The target is a colicin immunity protein from Gammaproteobacteria.

Target sequence: MDEQLFYEKIGQLLIDAGPSDAKKIIARAELFAEGDGGSYEFDYFNKAGDLNWFDPDGRAVGDLTELLVQLRSHFVMNGLCAGEKAWSGCVVTLDVENIKINIEFKYDN

Starting antibody Fv, with heavy (H:) and light (L:) chains each numbered sequentially: VH: QVQLVESGGGVVRPGRSLRLSCAASGFTFGILDMNWVRQAPGKGLEWVAYIERLSDNTYYRDSVKGRFTISRDDSKNTLYLQMNSLRTEDTAVYYCARNLGFKTRRRPYHHGLGVWGLGTTVTVSS VL: DIVMTQSPLSLSVTPGEPASISCRSSQSLVDSDGQTYLDWYLQKPGHSPQLLIYLVSKRKSGVPDRFSGSGSGTEYTLKISRVEAEDVGVYYCMQTLEFPYTFGQGTKLEIK

The predicted pose of the binder on its target:
């Protein structure tokens, strides 16, 4: 499975779940080691440039969790992790206007 | 691997105190919603207390409220249950258990108690 | 408090045969988010409880697909399509809709 496909699915999910006036979305995720949950914070910039927060509905967050867990498994299976441990979280930044996604991965100390 | 290991159980007389500990290991981060659940000999499971991640929110079953205090030390990755004024009906195996699911800024979405400790036995008898 | 009532309280099954356990709640377990907060647990002899099913019908990772859950409103069912020797123990339903979390009384499953 192509890493780009994961990024496209995550981006589309955030567009669909986010405020309709968002031009930039930021999702901060921490994932359980077992892959059956996590902790999330969501922020966005509206078209006026104001920073606000939002919470998607629980189904959308569940779908995001499934995508992130699958992406983490992809990293493990293909030897893409930095060091011996899989990443424990990430920051997803989505530029809605230009349809550009960046994911910055976090590793435990 | 993820593990929860309880300690601090023992035999005490009614009216005395015990402090249970639950050591967590194998976690990438130790900030979790946590519970104590007990099981009297030959009986079913009974939820005791809950403590929320990153807050002071705690909840207790009525029969222990005011006597038991759940707390956590996130720097030590450890959950505690302080049990004061113990009664014979508090005799049980005590398990710590971790909620699964996800949490957003507004609320937690719990997917059950997915990680359980091995249990520690508390016996209150005269 | 939400009362959870299981039936039967004891069940003896020939290996390879199906088993069914019922759980009834004193009120609806549906939350405002549309999800239903009902779990099933197995406690094997001498072991800690383990989660089998959450949100009525979702299997926890690693749980065999012979376990299935169903139900709505106040009535829920755990089914085992083909009972194996490793399935012996006590099964509990539990609600996590509101505090205090409450368990059913348990159903002991044995092999004939």
């Amino acid at each position: 499975m192509d890493e780009q496909l994961f990024y496209e699915k995550i981006g589309q999910l955030l567009i669909d779940a986010g405020p309709s006036d968002a031009k930039k979305i930021i999702a901060r995720a921490e994932l359980f080691a077992e892959g059956d949950g996590g902790s999330y914070e969501f922020d966005y910039f509206n078209k006026a440039g104001d920073l606000n927060w939002f919470d998607p509905d629980g189904r959308a967050v569940g779908d995001l969790t499934e995508l992130l867990v699958q992406l983490r498994s992809h990293f493990v299976m293909n030897g893409l992790c930095a060091g011996e441990k899989a990443w424990s979280g990430c920051v997803v930044t989505l530029d809605v206007e230009n349809i550009k996604i960046n994911i910055e991965f976090k590793y435990d100390n | 691997q993820v593990q929860l290991v309880e300690s601090g159980g023992g035999v005490v007389r009614p009216g005395r105190s015990l402090r249970l500990s639950c050591a967590a290991s194998g976690f990438t981060f130790g900030i979790l919603d946590m519970n104590w659940v007990r099981q009297a000999p030959g009986k079913g499971l009974e939820w005791v207390a809950y403590i929320e991640r990153l807050s002071d929110n705690t909840y207790y079953r009525d029969s222990v409220k005011g006597r038991f205090t759940i707390s956590r030390d996130d720097s030590k990755n450890t959950l505690y249950l302080q049990m004061n004024s113990l009664r014979t009906e508090d005799t049980a195996v005590y398990y710590c258990a971790r909620n699964l699911g996800f949490k957003t800024r507004r609320r937690p979405y719990h997917h059950g108690l997915g990680v359980w400790g091995l249990g520690t036995t508390v016996t209150v008898s005269s | 408090d939400i009362v959870m009532t299981q039936s039967p309280l004891s069940l003896s099954v020939t290996p390879g045969e199906p088993a069914s356990i019922s759980c009834r709640s004193s009120q609806s377990l549906v939350d405002s988010d549309g999800q239903t907060y009902l779990d099933w647990y197995l406690q094997k002899p001498g072991h800690s409880p383990q989660l089998l099913i959450y949100l009525v019908s979702k299997r926890k990772s690693g749980v065999p697909d012979r376990f299935s859950g169903s139900g709505s409103g106040t009535e829920y069912t755990l089914k085992i399509s083909r009972v194996e020797a490793e399935d012996v123990g006590v099964y509990y339903c539990m609600q996590t809709l509101e505090f205090p979390y409450t368990f059913g009384q348990g159903t002991k499953l044995e092999i004939k």

All structures here are predicted, and all outcomes are computed from their interfaces rather than measured.

The first design combines H:R53S in CDR-H2 with H:L100I and H:R105Y in CDR-H3, and its predicted affinity is higher than that of the start. H:Ser53 gives up a hydrogen bond to target Ser39, while H:Ile100 rests on target Asp36 as leucine did. H:Tyr105 trades salt bridges with target Glu41 and Asp43 for broader packing and hydrogen bonds to Asp43 and Asp55. No single mutation can take the credit, and all three pass into the incumbent, the best design so far.

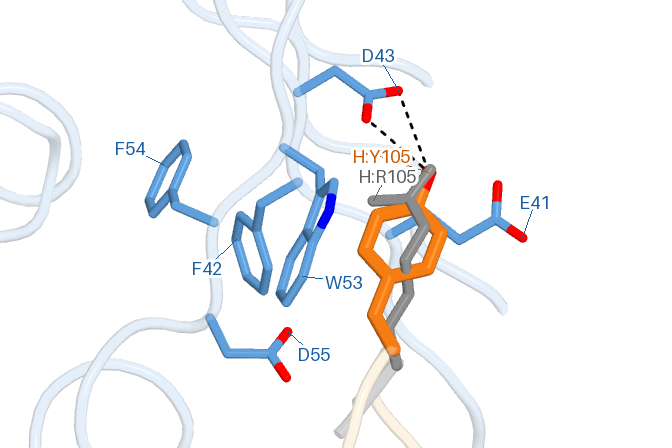
H:R105Y, with the old side chain in gray, the new one in orange, and target residues including Glu41, Asp43 and Trp53 in blue. The close-ups each come from a single predicted structure, whose polar contacts are dashed; the text counts only contacts that most of the models share.

Next come H:I31R in CDR-H1 and H:Y105R and H:R107Y in CDR-H3, which together are predicted to destabilize the complex greatly. H:Arg31 exchanges packing on target Phe32 and Gly38 for a salt bridge with Glu41. H:Arg105 recovers its salt bridges but lies near the like-charged target Arg28, and H:Tyr107 leans on target Asp55, which arginine only grazed. Two other heavy-chain residues also leave target Phe32. Lost packing may outweigh the new charge pairs, though the three effects cannot be separated.

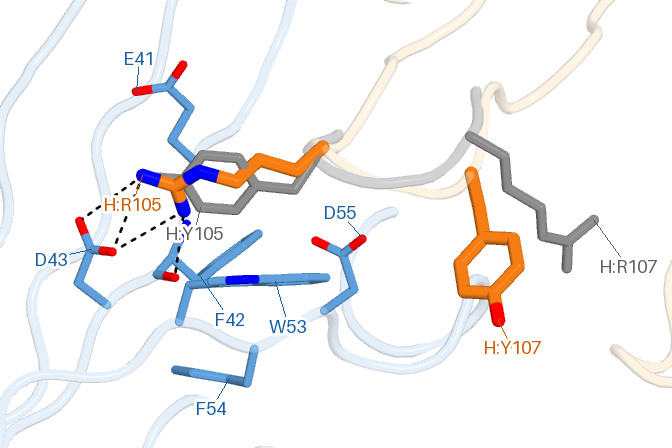
H:Y105R and H:R107Y beside target Glu41, Asp43, Trp53 and Asp55.

A design carrying H:R98N, H:Y105I and H:R106Y, all in CDR-H3, is far inferior by the score. It cannot be placed reliably on the target, so its contacts are unknown. In the incumbent, H:Arg98 pairs with target Asp36, H:Tyr105 hydrogen-bonds to target Asp43, and H:Arg106 lies against target Trp53. Replacing all three plausibly removes too much support.

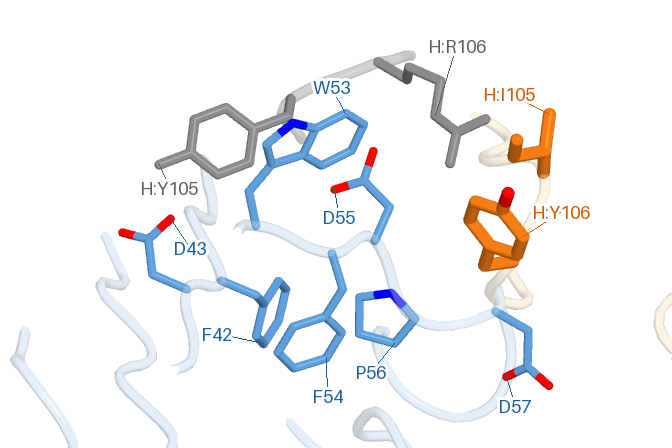
H:Y105I and H:R106Y, overlaid on the incumbent's pose, near target Asp43, Trp53 and Asp55.

Pairing H:L32R in CDR-H1 with H:S53R in CDR-H2 is predicted to stabilize the complex. H:Arg32 keeps leucine's contact with target Phe32 and adds salt bridges to Glu34 and Asp36 in the same target loop. Arginine seems suited to this spot, offering a hydrocarbon stem to the ring and a positive tip to the acids. H:Arg53 restores the hydrogen bond to target Ser39. Both mutations are carried forward.

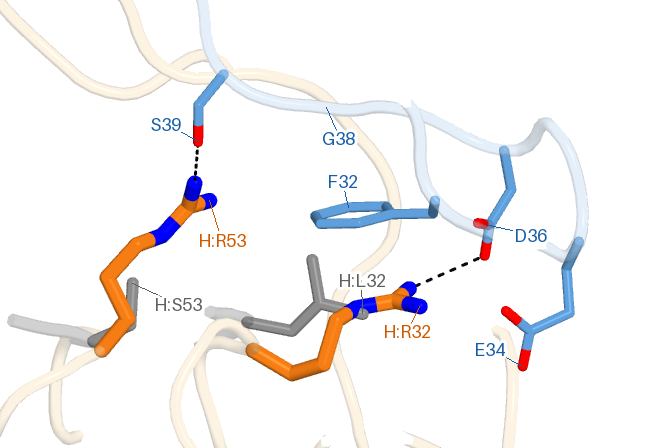
H:L32R and H:S53R with target Phe32, Glu34, Asp36 and Ser39, the earlier binder overlaid on the new pose.

With H:G101E alone, in CDR-H3, predicted affinity is much lower. The backbone hydrogen bonds to target Asp36 and Gly38 survive, and the new side chain touches target Phe32. However, neighbouring H:Phe102 shifts from target Gly38, Tyr40 and Gly58 toward Gly37 and Thr65. There is probably little room for a side chain here, and a negative charge beside an acidic loop may add to the cost.

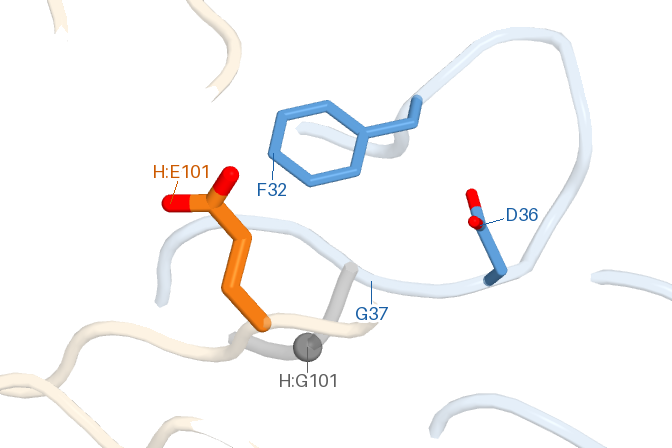
H:G101E next to target Phe32, Asp36 and Gly37.

The single mutation H:Y105R gives a design that is superior by the score. Tyrosine packed along target Glu41, Phe42, Asp43 and Trp53. Arginine still lies against Glu41 and Trp53, but forms salt bridges with Glu41 and Asp43 and a hydrogen bond to the Phe42 backbone. Charge pairing apparently serves this acidic strand better than an aromatic ring, which suggests that the earlier triple containing H:Y105R suffered from its other mutations or its context. H:Arg105 joins the incumbent.

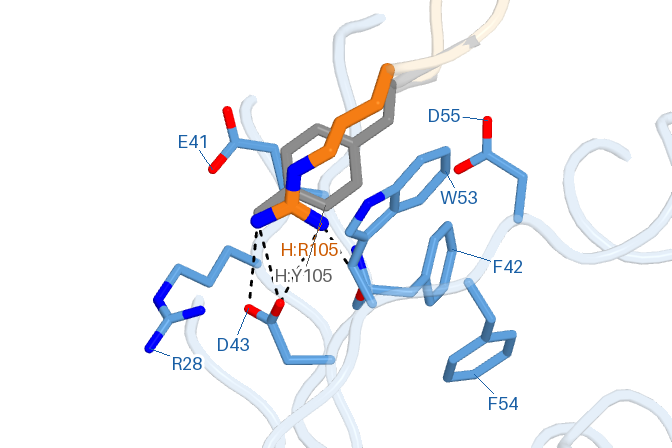
H:Y105R among target Arg28, Glu41, Phe42, Asp43 and Trp53.

Removing a CDR-H3 side chain through H:K103G lowers predicted affinity. Both lysine and glycine make backbone hydrogen bonds with target Gly38 and Tyr40, so the contacts do not explain the drop. One possibility is that glycine's flexibility makes this strand-like pairing more costly to hold.

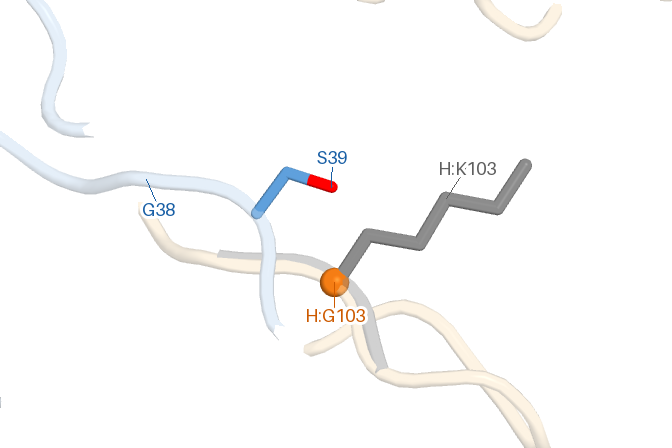
H:K103G alongside target Gly38 and Ser39.

In CDR-H1, H:I31R with H:R32Y is predicted to destabilize the complex severely. H:Arg31 leaves target Phe32 and pairs with target Glu30. H:Tyr32 still touches target Phe32 but cannot form salt bridges with Glu34 and Asp36, and H:Arg98 loses its bridges to both acids too. Although L:Lys60 picks up target Glu34, the new pairs seem a poor substitute for the original cluster.

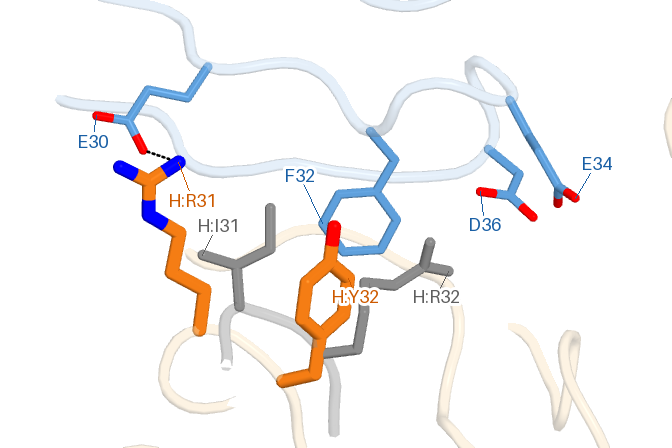
H:I31R and H:R32Y facing target Glu30, Phe32, Glu34 and Asp36.

Turning to CDR-L1, the combination of L:D33N and L:Q35D has a much lower predicted affinity. L:Asn33 loses aspartate's contact with target Gly58. Where glutamine packed against target Arg59, L:Asp35 hydrogen-bonds to the Gly58 backbone and sits close to target Asp57. The backbone bond from L:Gly34 to target Arg59 also disappears. Repulsion between the aspartates and a looser hold on the target helix may both contribute, despite new contacts from CDR-L2.

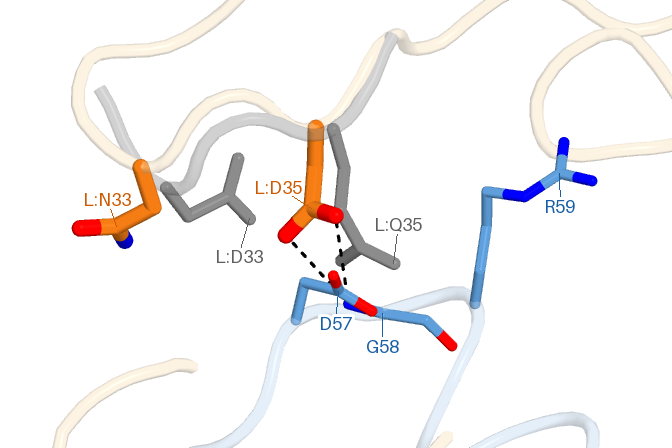
L:D33N and L:Q35D with target Asp57, Gly58 and Arg59, the earlier binder overlaid on the new pose.

When H:G101F accompanies L:Q35D, the design is far inferior by the score. H:Phe101 keeps glycine's backbone bonds and reaches target Phe32, but H:Phe102 leaves target Gly38 and Tyr40, and H:Arg53 releases target Ser39. The resemblance to H:G101E points to crowding. L:Asp35 again approaches target Asp57, however, so neither mutation can be blamed alone.

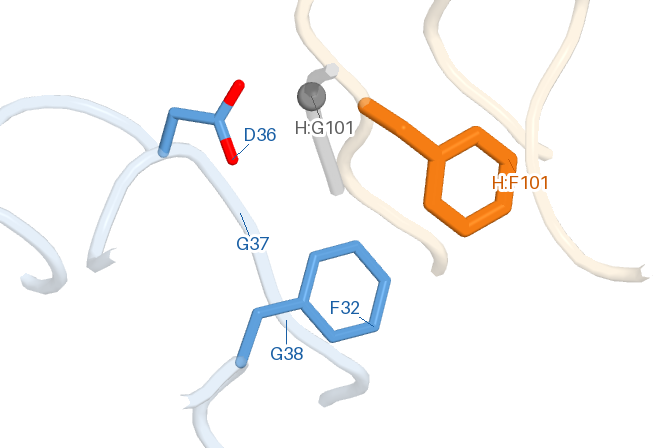
H:G101F beside target Phe32, Asp36, Gly37 and Gly38.

The set H:R98Y, L:Q35E and L:K58N lowers predicted affinity sharply. H:Tyr98 only brushes target Asp36, whereas arginine paired with both Glu34 and Asp36. L:Glu35 packs against target Gly58 instead of Arg59, and L:Asn58, in CDR-L2, lacks lysine's salt bridge to target Glu66. Removing two positive charges and adding a negative one probably makes a poorer match for this acidic surface.

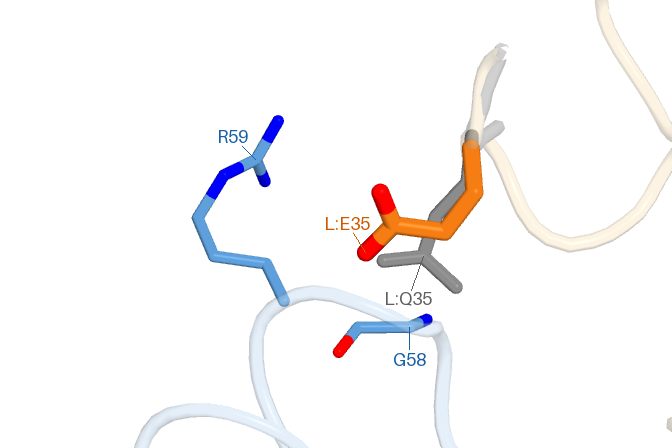
L:Q35E near target Gly58 and Arg59, the earlier binder overlaid on the new pose.

On its own, H:F102H in CDR-H3 is predicted to destabilize the complex. Phenylalanine spans target Gly38 and Tyr40 on a strand and Gly58, Val61 and Gly62 on a helix. Histidine retains only Tyr40 and Val61. Its smaller, more polar ring likely covers less of the shallow surface that the glycines leave open.

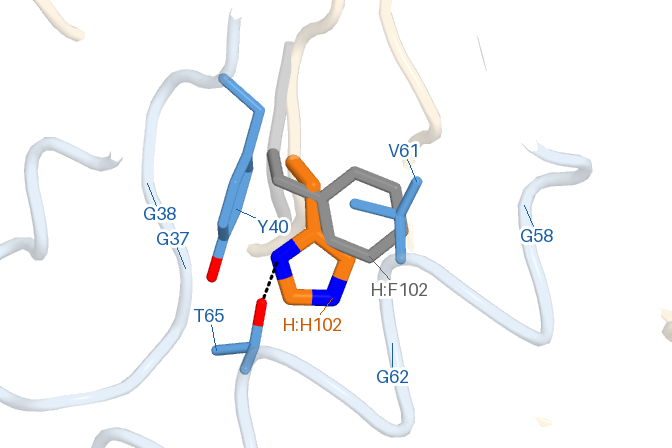
H:F102H amid target Gly38, Tyr40, Gly58, Val61 and Gly62.

At the next position, H:K103Y leaves predicted affinity about the same, and the incumbent keeps its lysine. Tyrosine preserves the backbone bonds to target Gly38 and Tyr40 and adds packing on target Phe32 and Ser39, without evident benefit. Taken with H:K103G, this suggests that backbone shape matters more here than side-chain charge.

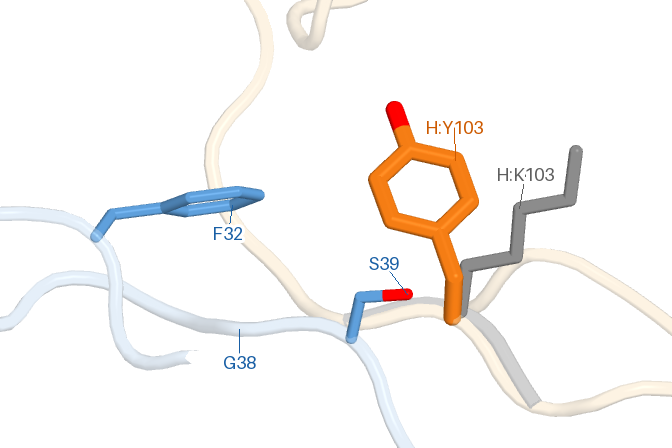
H:K103Y with target Phe32, Gly38 and Ser39.

Combining H:I31A, H:R32Y and H:R53Q across CDR-H1 and CDR-H2 yields a design greatly inferior by the score. H:Ala31 no longer reaches target Phe32. H:Tyr32 keeps that contact but forfeits the salt bridges to target Glu34 and Asp36, and H:Gln53 lacks arginine's hydrogen bonds to target Gly38 and Ser39. Each mutation removes something, and their shares of the loss are unknown.

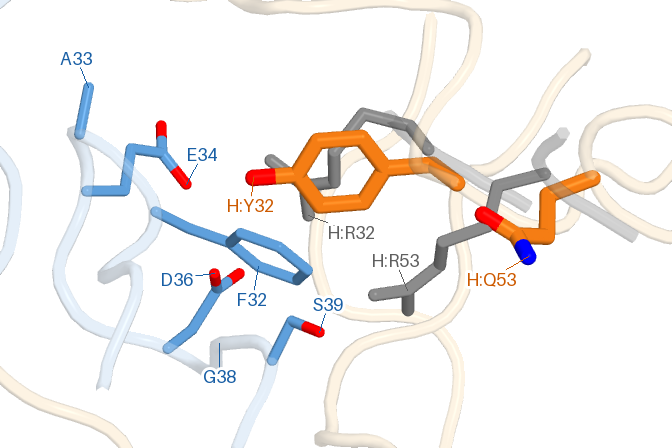
H:R32Y and H:R53Q around target Phe32, Glu34, Asp36, Gly38 and Ser39.

With the larger ring of H:F102W, predicted affinity is lower. Tryptophan touches the same target residues as phenylalanine, between strand and helix, and L:Gln35 even gains contact with target Gly58. The contacts therefore offer no clear explanation, though the bulkier ring may fit less comfortably.

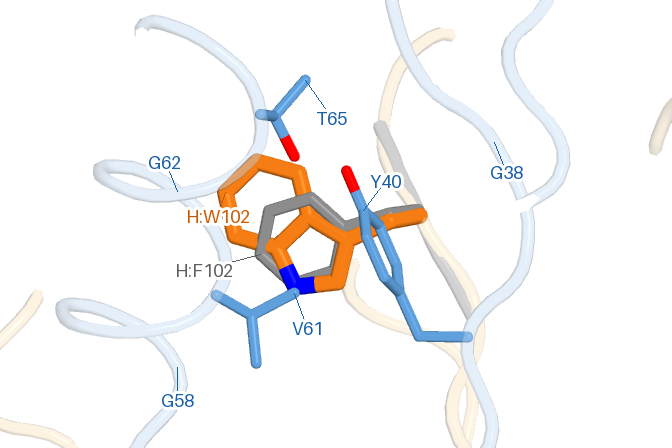
H:F102W amid target Gly38, Tyr40, Gly58, Val61 and Gly62.

The best design overall is the incumbent established by the single mutation H:Y105R. It differs from the start only by H:L32R and H:L100I, since H:Arg53 and H:Arg105 both return, yet its predicted affinity is much higher and its interface is modelled with confidence.

Final sequence: VH: QVQLVESGGGVVRPGRSLRLSCAASGFTFGIRDMNWVRQAPGKGLEWVAYIERLSDNTYYRDSVKGRFTISRDDSKNTLYLQMNSLRTEDTAVYYCARNIGFKTRRRPYHHGLGVWGLGTTVTVSS VL: DIVMTQSPLSLSVTPGEPASISCRSSQSLVDSDGQTYLDWYLQKPGHSPQLLIYLVSKRKSGVPDRFSGSGSGTEYTLKISRVEAEDVGVYYCMQTLEFPYTFGQGTKLEIK

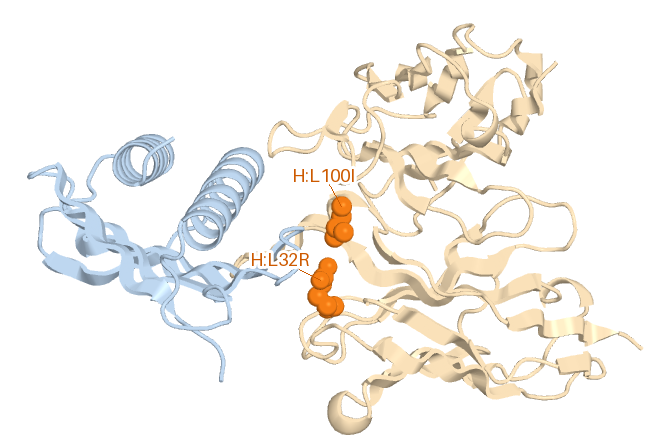
The whole final complex, with the target in pale blue, the binder in pale orange, and the side chains from H:L32R and H:L100I as orange spheres.

The predictions favor a binder that places positive charge precisely against this target's acids. H:Arg32 and H:Arg98 share target Glu34 and Asp36, H:Arg105 pairs with target Glu41 and Asp43, and L:Lys58 meets target Glu66. Around them, H:Ile31 packs against target Phe32, H:Ile100 rests on target Asp36, and H:Arg53 hydrogen-bonds to target Gly38 and Ser39. Of these preferences, only that for H:Arg105 is tested in isolation.

At the centre, the predictions favor a CDR-H3 that pairs backbone to backbone with the target, using glycine at H:101, phenylalanine rather than histidine or tryptophan at H:102, and lysine or tyrosine rather than glycine at H:103. They disfavor bulk at H:101, along with combinations that strip the arginines from H:32 or H:98, replace H:Ile31, or put an acid at L:35 near target Asp57.